# Mutating a minibinder against N-acetylglutamate synthase

The target was N-acetylglutamate synthase from Actinomycetes, possibly a single domain of the enzyme, and the binder was a 77-residue miniprotein. All structures and binding outcomes here were predicted by computer, not measured.

Target sequence: MIDYDGRSFRNTGYPAGEDAPVGHYRQDGDLLWADFDGGPVRRGSLNGRVEPDGNLEFAYTMVLADGEVVAGRCWSTPEFLDDGRIRLNERWERYGAHADSGESALEEVRT

Starting binder: MYVLEEDGFRVEVDVRAVPARRRARRPPYAYLLKAKLRDAETGRSVSANWYLIRTDDENPDLDELAERAARWLLAAR

Predicted complex (target, then binder):
Amino acid sequence: MIDYDGRSFRNTGYPAGEDAPVGHYRQDGDLLWADFDGGPVRRGSLNGRVEPDGNLEFAYTMVLADGEVVAGRCWSTPEFLDDGRIRLNERWERYGAHADSGESALEEVRT
Amino acid sequence: MYVLEEDGFRVEVDVRAVPARRRARRPPYAYLLKAKLRDAETGRSVSANWYLIRTDDENPDLDELAERAARWLLAAR
Repeated sequence: MIDYDGRSFRNTGYPAGEDAPVGHYRQDGDLLWADFDGGPVRRGSLNGRVEPDGNLEFAYTMVLADGEVVAGRCWSTPEFLDDGRIRLNERWERYGAHADSGESALEEVRT
Repeated sequence: MYVLEEDGFRVEVDVRAVPARRRARRPPYAYLLKAKLRDAETGRSVSANWYLIRTDDENPDLDELAERAARWLLAAR
């Protein structure tokens, strides 16, 4: 039941004031897509779906500042903050030469 | 490679100089920091992140940049 369309999310793994990846989310029904860039990310994009409870599942690709190309997938669980913004708690995996897994969080920011 | 151990964690940081893509009024030198956080006792991977640090210093102290990234990752855990 969550509408992500037009919302922007910043990776919270970066100190306030530091350049960080920011994604601009779009949605049509259960279809989700976004572009992101900032900090180490020259350009990234994701495509996936929104589950009925607002959980996200998507695949992403990105090009890093050093020219490396990274692909992976991510699962996000939404949480509403006291001020009405959304926090996304993520588990991610990376494929190929950068195979790894981990967790991260994003928080909604003004556009 | 830079290594920091604190509070039962080990952070490893690799530093690489990269092209600064912007031509505007930004610091001209850029470094990509690849940080990994592990449990110091077990070696189990806990977290990882990448950071981009820009500087006006042509020859910055790379260990200082790496320490900055390591402490950012520790704080974000």

The binder's fourth strand lay along a target loop, where Asn49, Trp50 and Tyr51 hydrogen-bonded to the target's Gly13 and Tyr14. Trp50 also reached a largely hydrophobic patch around target Pro40, Met62 and Leu64. The binder's Arg16 and Lys34 paired with an acidic edge formed by target Asp66 and Glu68, while its helix rested against the same loop as the fourth strand.

Each mutant was built on the incumbent, the best design so far, and compared with it. All mutations are in the binder.

## 1. R21Y + L32A + A48I

Arg21 sat against the target's like-charged Arg42, Leu32 touched target Pro40 and Asp66, and Ala48 grazed target Trp92 and Asp100. Computed binding went down sharply.

Tyr21 stayed against Arg42 and Ile48 met Trp92, but Ala32 lost Pro40, and the binder's Lys34 lost its salt bridges. Shrinking one strand residue while enlarging another may have unseated the sheet.

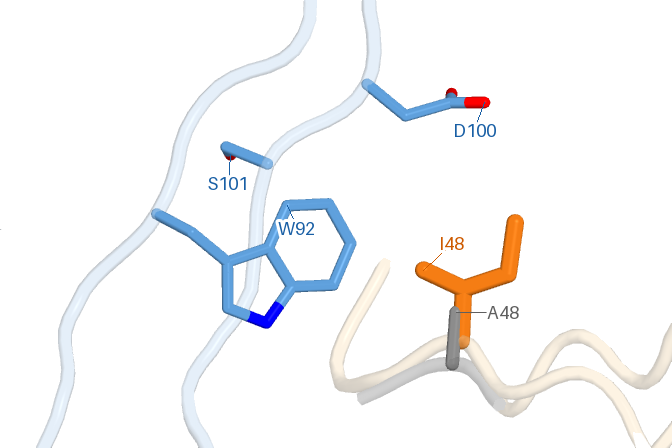
A48I near target Trp92, Asp100 and Ser101, with the old side chain gray, the new one orange and target residues blue. Throughout, dashed lines are the polar contacts of just the one model drawn; some don't hold up in repeat predictions, and the text doesn't count them.

## 2. R26V

Arg26, in a loop, only brushed target Asp19. Computed binding held about level, and the starting design remained the incumbent. Val26 made no lasting contact, suggesting that this glancing interaction mattered little.

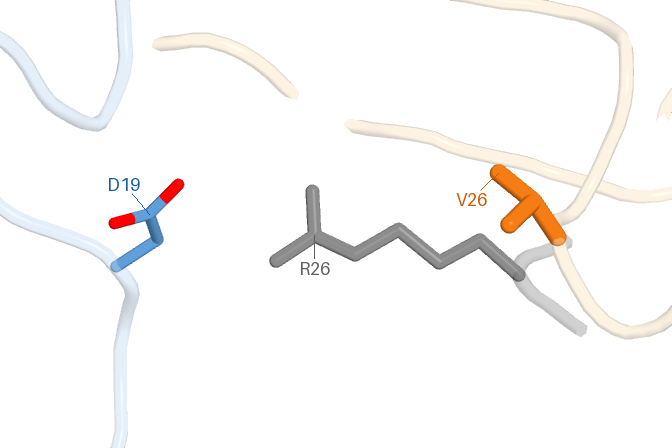
R26V beside target Asp19.

## 3. R16H + K36V + A48L

Arg16 formed a salt bridge with target Asp66, while Lys36 and Ala48 lay just within reach of target Asp100. The mutant was predicted to diminish binding.

His16 and Val36 did not engage the target. Leu48 reached target Trp92, but the binder's Trp50 slipped off target Val70. Both the lost charge pair and the added bulk at 48 could have contributed.

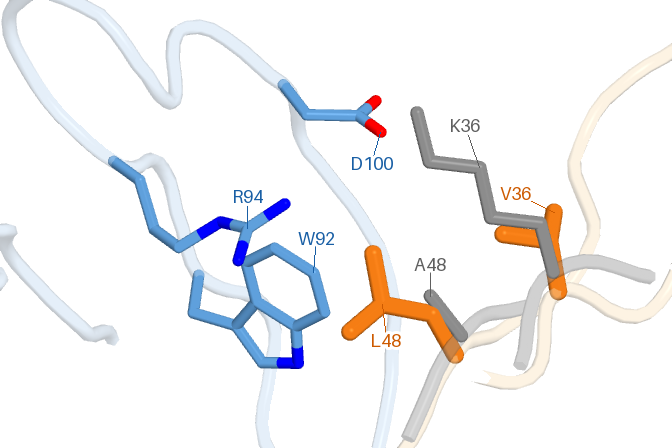
A48L and K36V near target Trp92, Arg94 and Asp100.

## 4. N49M

Asn49, on the fourth strand, lay against target Tyr14 and hydrogen-bonded to it. This mutation was predicted to boost binding, and the mutant became the incumbent.

Met49 gave up the hydrogen bond but spread across target Asn11, Gly13 and Tyr14. The binder's Ser47 also gained a hydrogen bond to the backbone of target Glu103. A long, flexible, nonpolar side chain probably covered this surface better than a short amide.

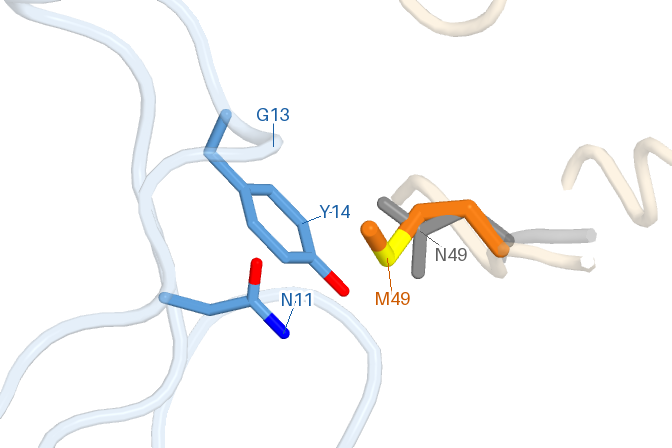
N49M with target Asn11, Gly13 and Tyr14.

## 5. P27A + K36R + S45N

Pro27 made no regular contact. In the new incumbent, Lys36 formed a salt bridge with target Asp100, and Ser45 hydrogen-bonded to that same aspartate. Computed binding scarcely moved, so the mutations were dropped.

Arg36 kept the bridge, while Asn45 lost the hydrogen bond. The binder's Arg16 gained a bridge to target Glu68 as Lys34 lost its bridge to target Asp66, so gains and losses may have cancelled.

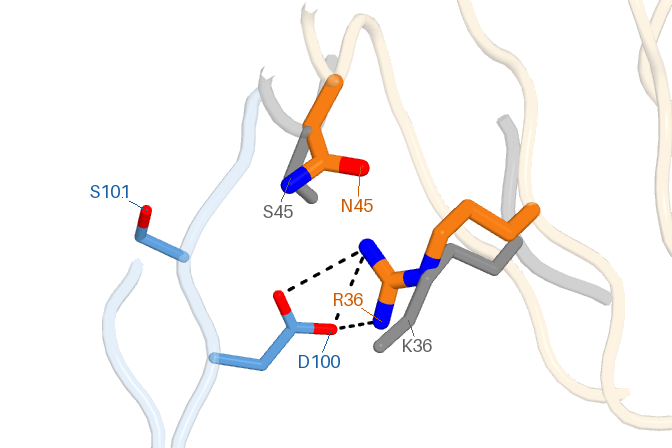
K36R and S45N near target Asp100 and Ser101.

## 6. W50R

Trp50 contacted target Pro40, Met62, Leu64, Val70 and Arg94, and made a backbone hydrogen bond with target Tyr14. Computed binding went down.

Arg50 kept the backbone bond and formed a salt bridge with target Glu68, but left Met62 and Val70 and brought positive charge close to Arg94. The new bridge apparently could not repay the loss of an aromatic ring on a greasy patch.

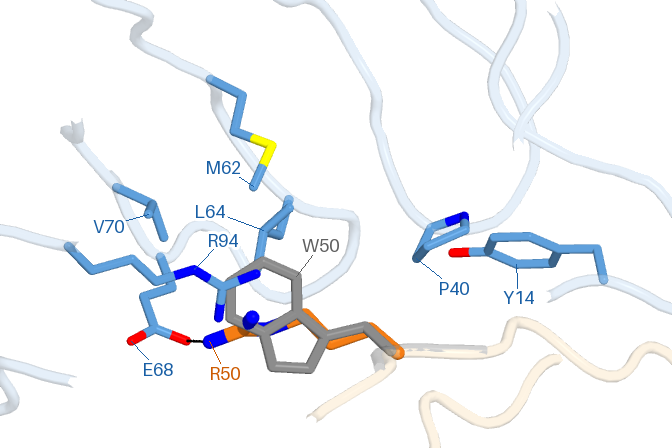
W50R among target Tyr14, Pro40, Met62, Leu64, Glu68, Val70 and Arg94.

## 7. K36R + R44E + W50Y

Lys36 paired with target Asp100, Arg44 sat in a loop clear of the target, and Trp50 covered the hydrophobic patch. Together, the mutations were predicted to boost binding, and all were carried forward.

Tyr50 retained most of the patch, apart from target Val70, and added a hydrogen bond to target Arg94. Arg36 kept its bridge, Glu44 stayed clear, and the binder's Val46 gained a backbone hydrogen bond with target Glu103. A ring with a polar tip plausibly suited this mixed surface, although tyrosine was never tested alone.

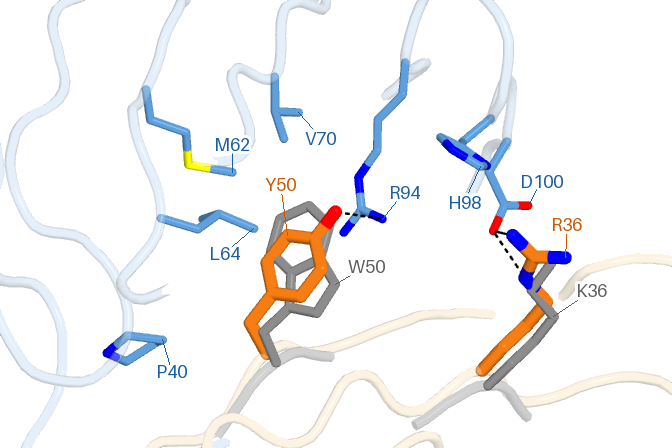
W50Y and K36R with target Pro40, Met62, Leu64, Val70, Arg94, His98 and Asp100.

## 8. R16K + R21Y + K34N

Arg16 bridged to target Asp66, Lys34 to target Asp66 and Glu68, and Arg21 lay against target Arg42. Computed binding was essentially unchanged, and the incumbent stayed.

Lys16 preserved its bridge, Tyr21 hydrogen-bonded to Arg42, and Asn34 disengaged. Relief of the repulsion at 21 may have offset the lost bridges at 34, or neither mattered greatly.

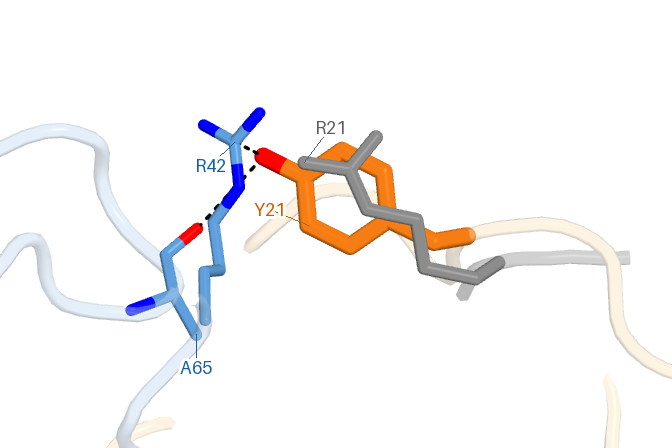
R21Y near target Arg42 and Ala65.

## 9. P19A

The binder's Pro19, in a loop, skimmed target Ala65. The swap was predicted to leave binding much as it was, and it was not kept. Ala19 lost that faint contact, which probably contributed little.

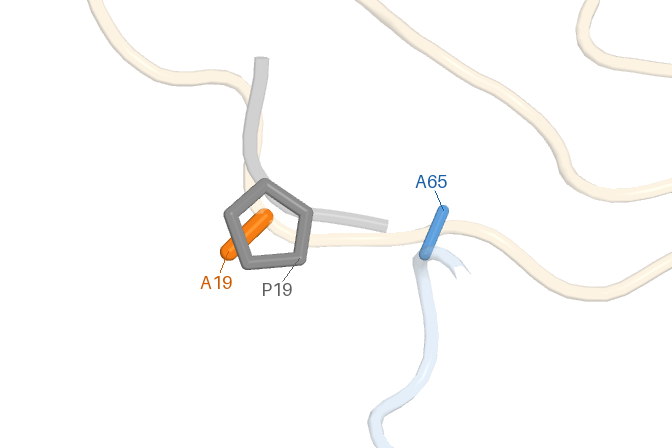
P19A beside target Ala65.

## 10. L33A + S45N

Leu33, on the third strand, did not engage the target. Ser45 hydrogen-bonded to target Asp100 and the backbone of target Ser101. Computed binding went up, making this mutant the incumbent.

Ala33 also stayed off the target, and Asn45 merely brushed its former partners, so the contacts did not explain the gain. S45N had also appeared in the neutral mutant 5. An effect of Ala33 on the binder's own fold was possible but unproven.

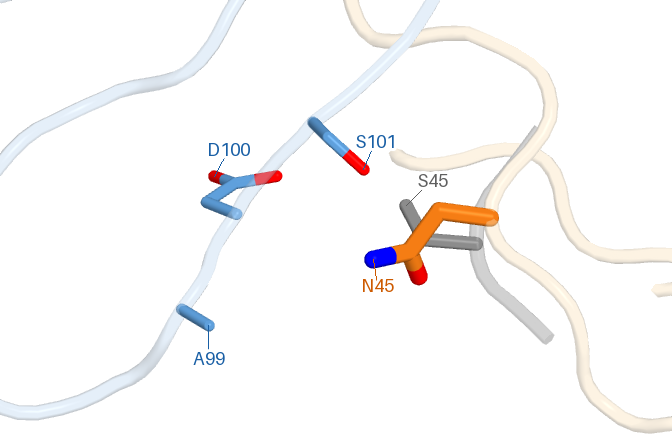
S45N near target Ala99, Asp100 and Ser101.

## 11. S47H + W72N + A76L

Ser47 hydrogen-bonded to the backbone of target Glu103. On the helix, Trp72 lay over target Pro15 and Glu18, and Ala76 met target Gly13. This combination was predicted to diminish binding.

His47 and Leu76 retained their partners, but Asn72 reached only Pro15. Losing the broad indole surface was one likely cost.

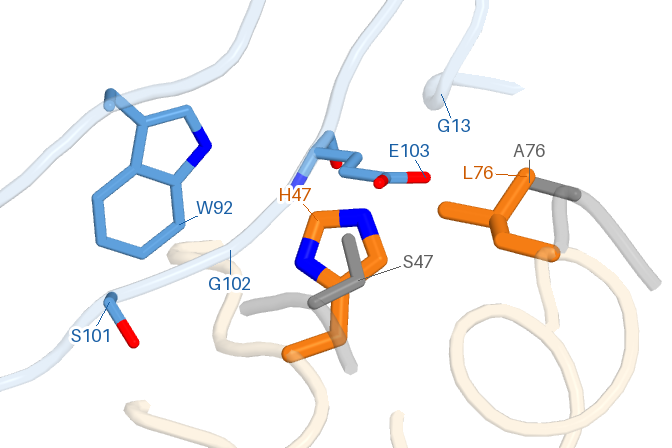
S47H and A76L with target Gly13, Trp92, Ser101, Gly102 and Glu103.

## 12. R21Q + K34R + W72Y

Arg21 touched target Arg42, Lys34 paired with target Asp66 and Glu68, and Trp72 covered target Pro15 and Glu18. Computed binding fell.

Gln21 disengaged, and Tyr72, like asparagine before it, missed Glu18. Arg34 switched to target Asp100, close to the positive target Arg94. Keeping a charge thus did not mean keeping its partners, although any of these changes could have been responsible.

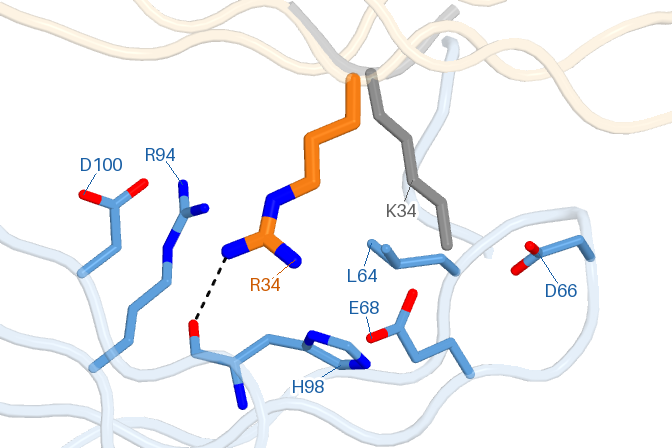
K34R among target Leu64, Asp66, Glu68, Arg94, His98 and Asp100.

## 13. R21M + R36P + R54N

Arg21 lay against target Arg42, while Arg36 and Arg54 formed salt bridges with target Asp100 and Asp19, respectively. The mutant was predicted to diminish binding severely.

Met21 touched target Arg42 and Ala65, but the bridges vanished. Proline lacks a backbone amide hydrogen and fits poorly in strands, so Pro36 may also have distorted the binder's sheet.

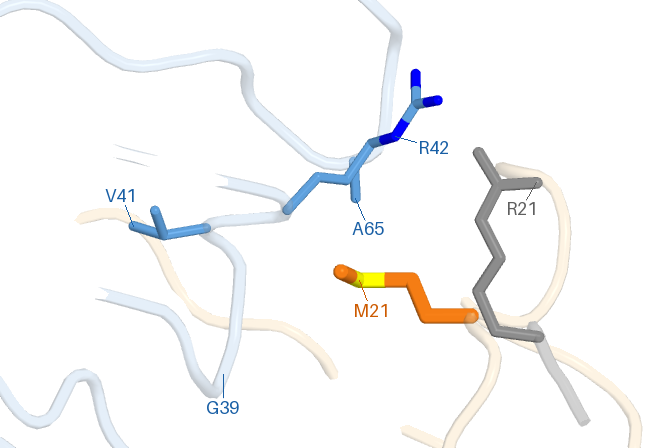
R21M near target Gly39, Val41, Arg42 and Ala65.

## 14. V46L + A48K

Val46 shared a backbone hydrogen bond with target Glu103, and Ala48 nestled against target Trp92. Computed binding went down steeply.

Lys48 left Trp92 and bridged to target Asp100, close to target Arg94. Both Leu46 and the binder's Ser47 lost hold of Glu103, and its Arg16 left target Asp66. A long, charged side chain at 48 may have pried the strand away.

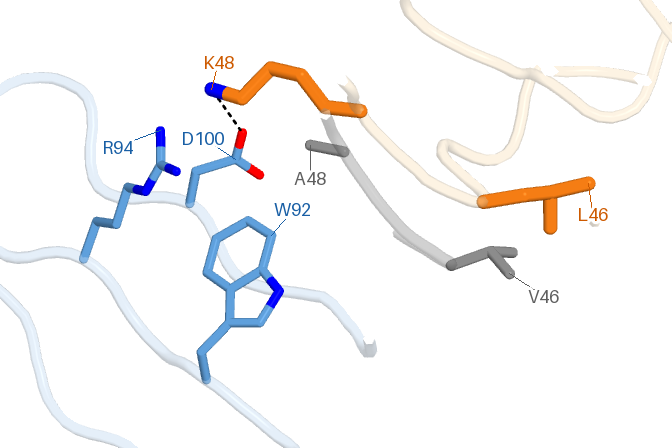
A48K and V46L near target Trp92, Arg94 and Asp100.

## 15. R21N + P27D + K34R

Arg21 contacted target Arg42, Pro27 lay off the interface, and Lys34 paired with target Asp66 and Glu68. These mutations were predicted to diminish binding.

Neither Asn21 nor Asp27 engaged the target. Arg34 again turned toward target Asp100, now also touching target His98, while the binder's Arg16 and Val18 lost close contact with Asp66. Since Asn34 had been tolerated in mutant 8, arginine's new placement may have mattered more than the missing bridges.

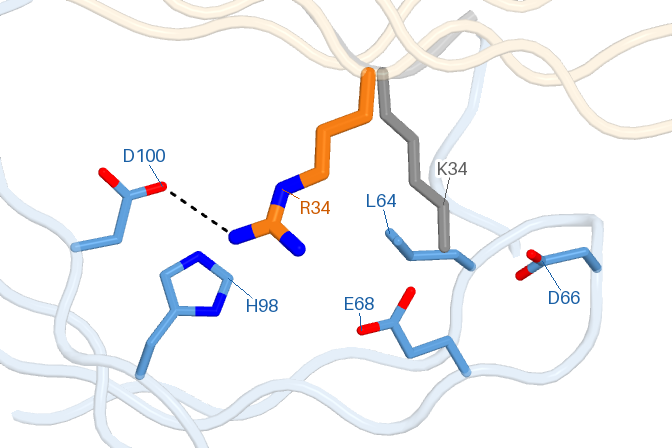
K34R with target Leu64, Asp66, Glu68, His98 and Asp100.

## 16. L52F

Leu52, on the fourth strand, rested on target Gly39 and Pro40. Computed binding stayed about the same, and leucine was retained.

Phe52 additionally reached target Asp19 and Ala65. The site evidently had room for a ring, but wider contact brought no clear benefit.

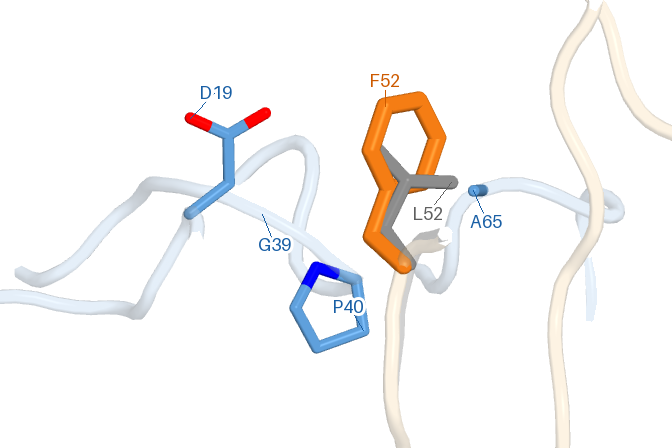
L52F with target Asp19, Gly39, Pro40 and Ala65.

## The resulting design

Mutant 10 was the best overall, carrying L33A + K36R + R44E + S45N + N49M + W50Y. Its computed binding was far above that of the starting design, and its interface was modelled with confidence.

Final binder: MYVLEEDGFRVEVDVRAVPARRRARRPPYAYLAKARLRDAETGENVSAMYYLIRTDDENPDLDELAERAARWLLAAR

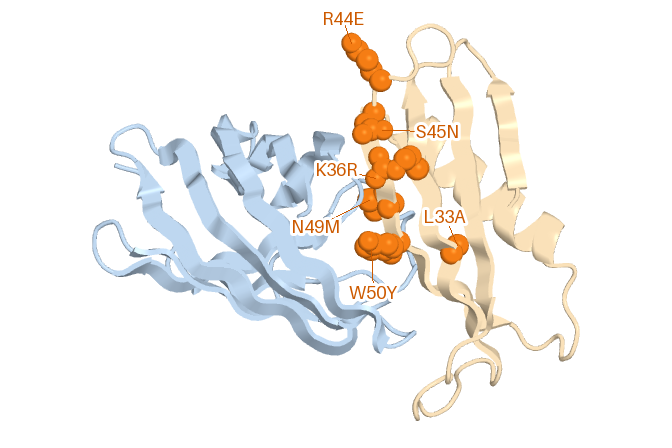
The final complex, with the target pale blue, the binder pale orange and side chains that differ from the start as orange spheres.

## What this target wants

The predictions favored an interface built around the binder's fourth strand, hydrogen-bonded to the target backbone at Gly13, Tyr14 and Glu103. The clearest evidence supported methionine at 49, over target Asn11, Gly13 and Tyr14, and an aromatic rather than arginine at 50, on target Pro40, Met62 and Leu64. Tyrosine there also hydrogen-bonded to target Arg94. Position 52 accepted leucine or phenylalanine.

Around this core, the favored design kept positive side chains at 16, 34, 36 and 54, facing target Asp66, Glu68, Asp100 and Asp19, though the bridges at 34 could be spared in one mutant. It also kept Leu32 on target Pro40, a small Ala48 against target Trp92, and Trp72 over target Pro15 and Glu18.

The predictions disfavored larger residues at 48, arginine at 34, proline at 36 and smaller side chains at 32 or 72, although each was tested only in combination. New salt bridges that placed positive charge beside target Arg94 repeatedly came with lower computed binding, and changing glancing loop contacts at 19 and 26 made little difference.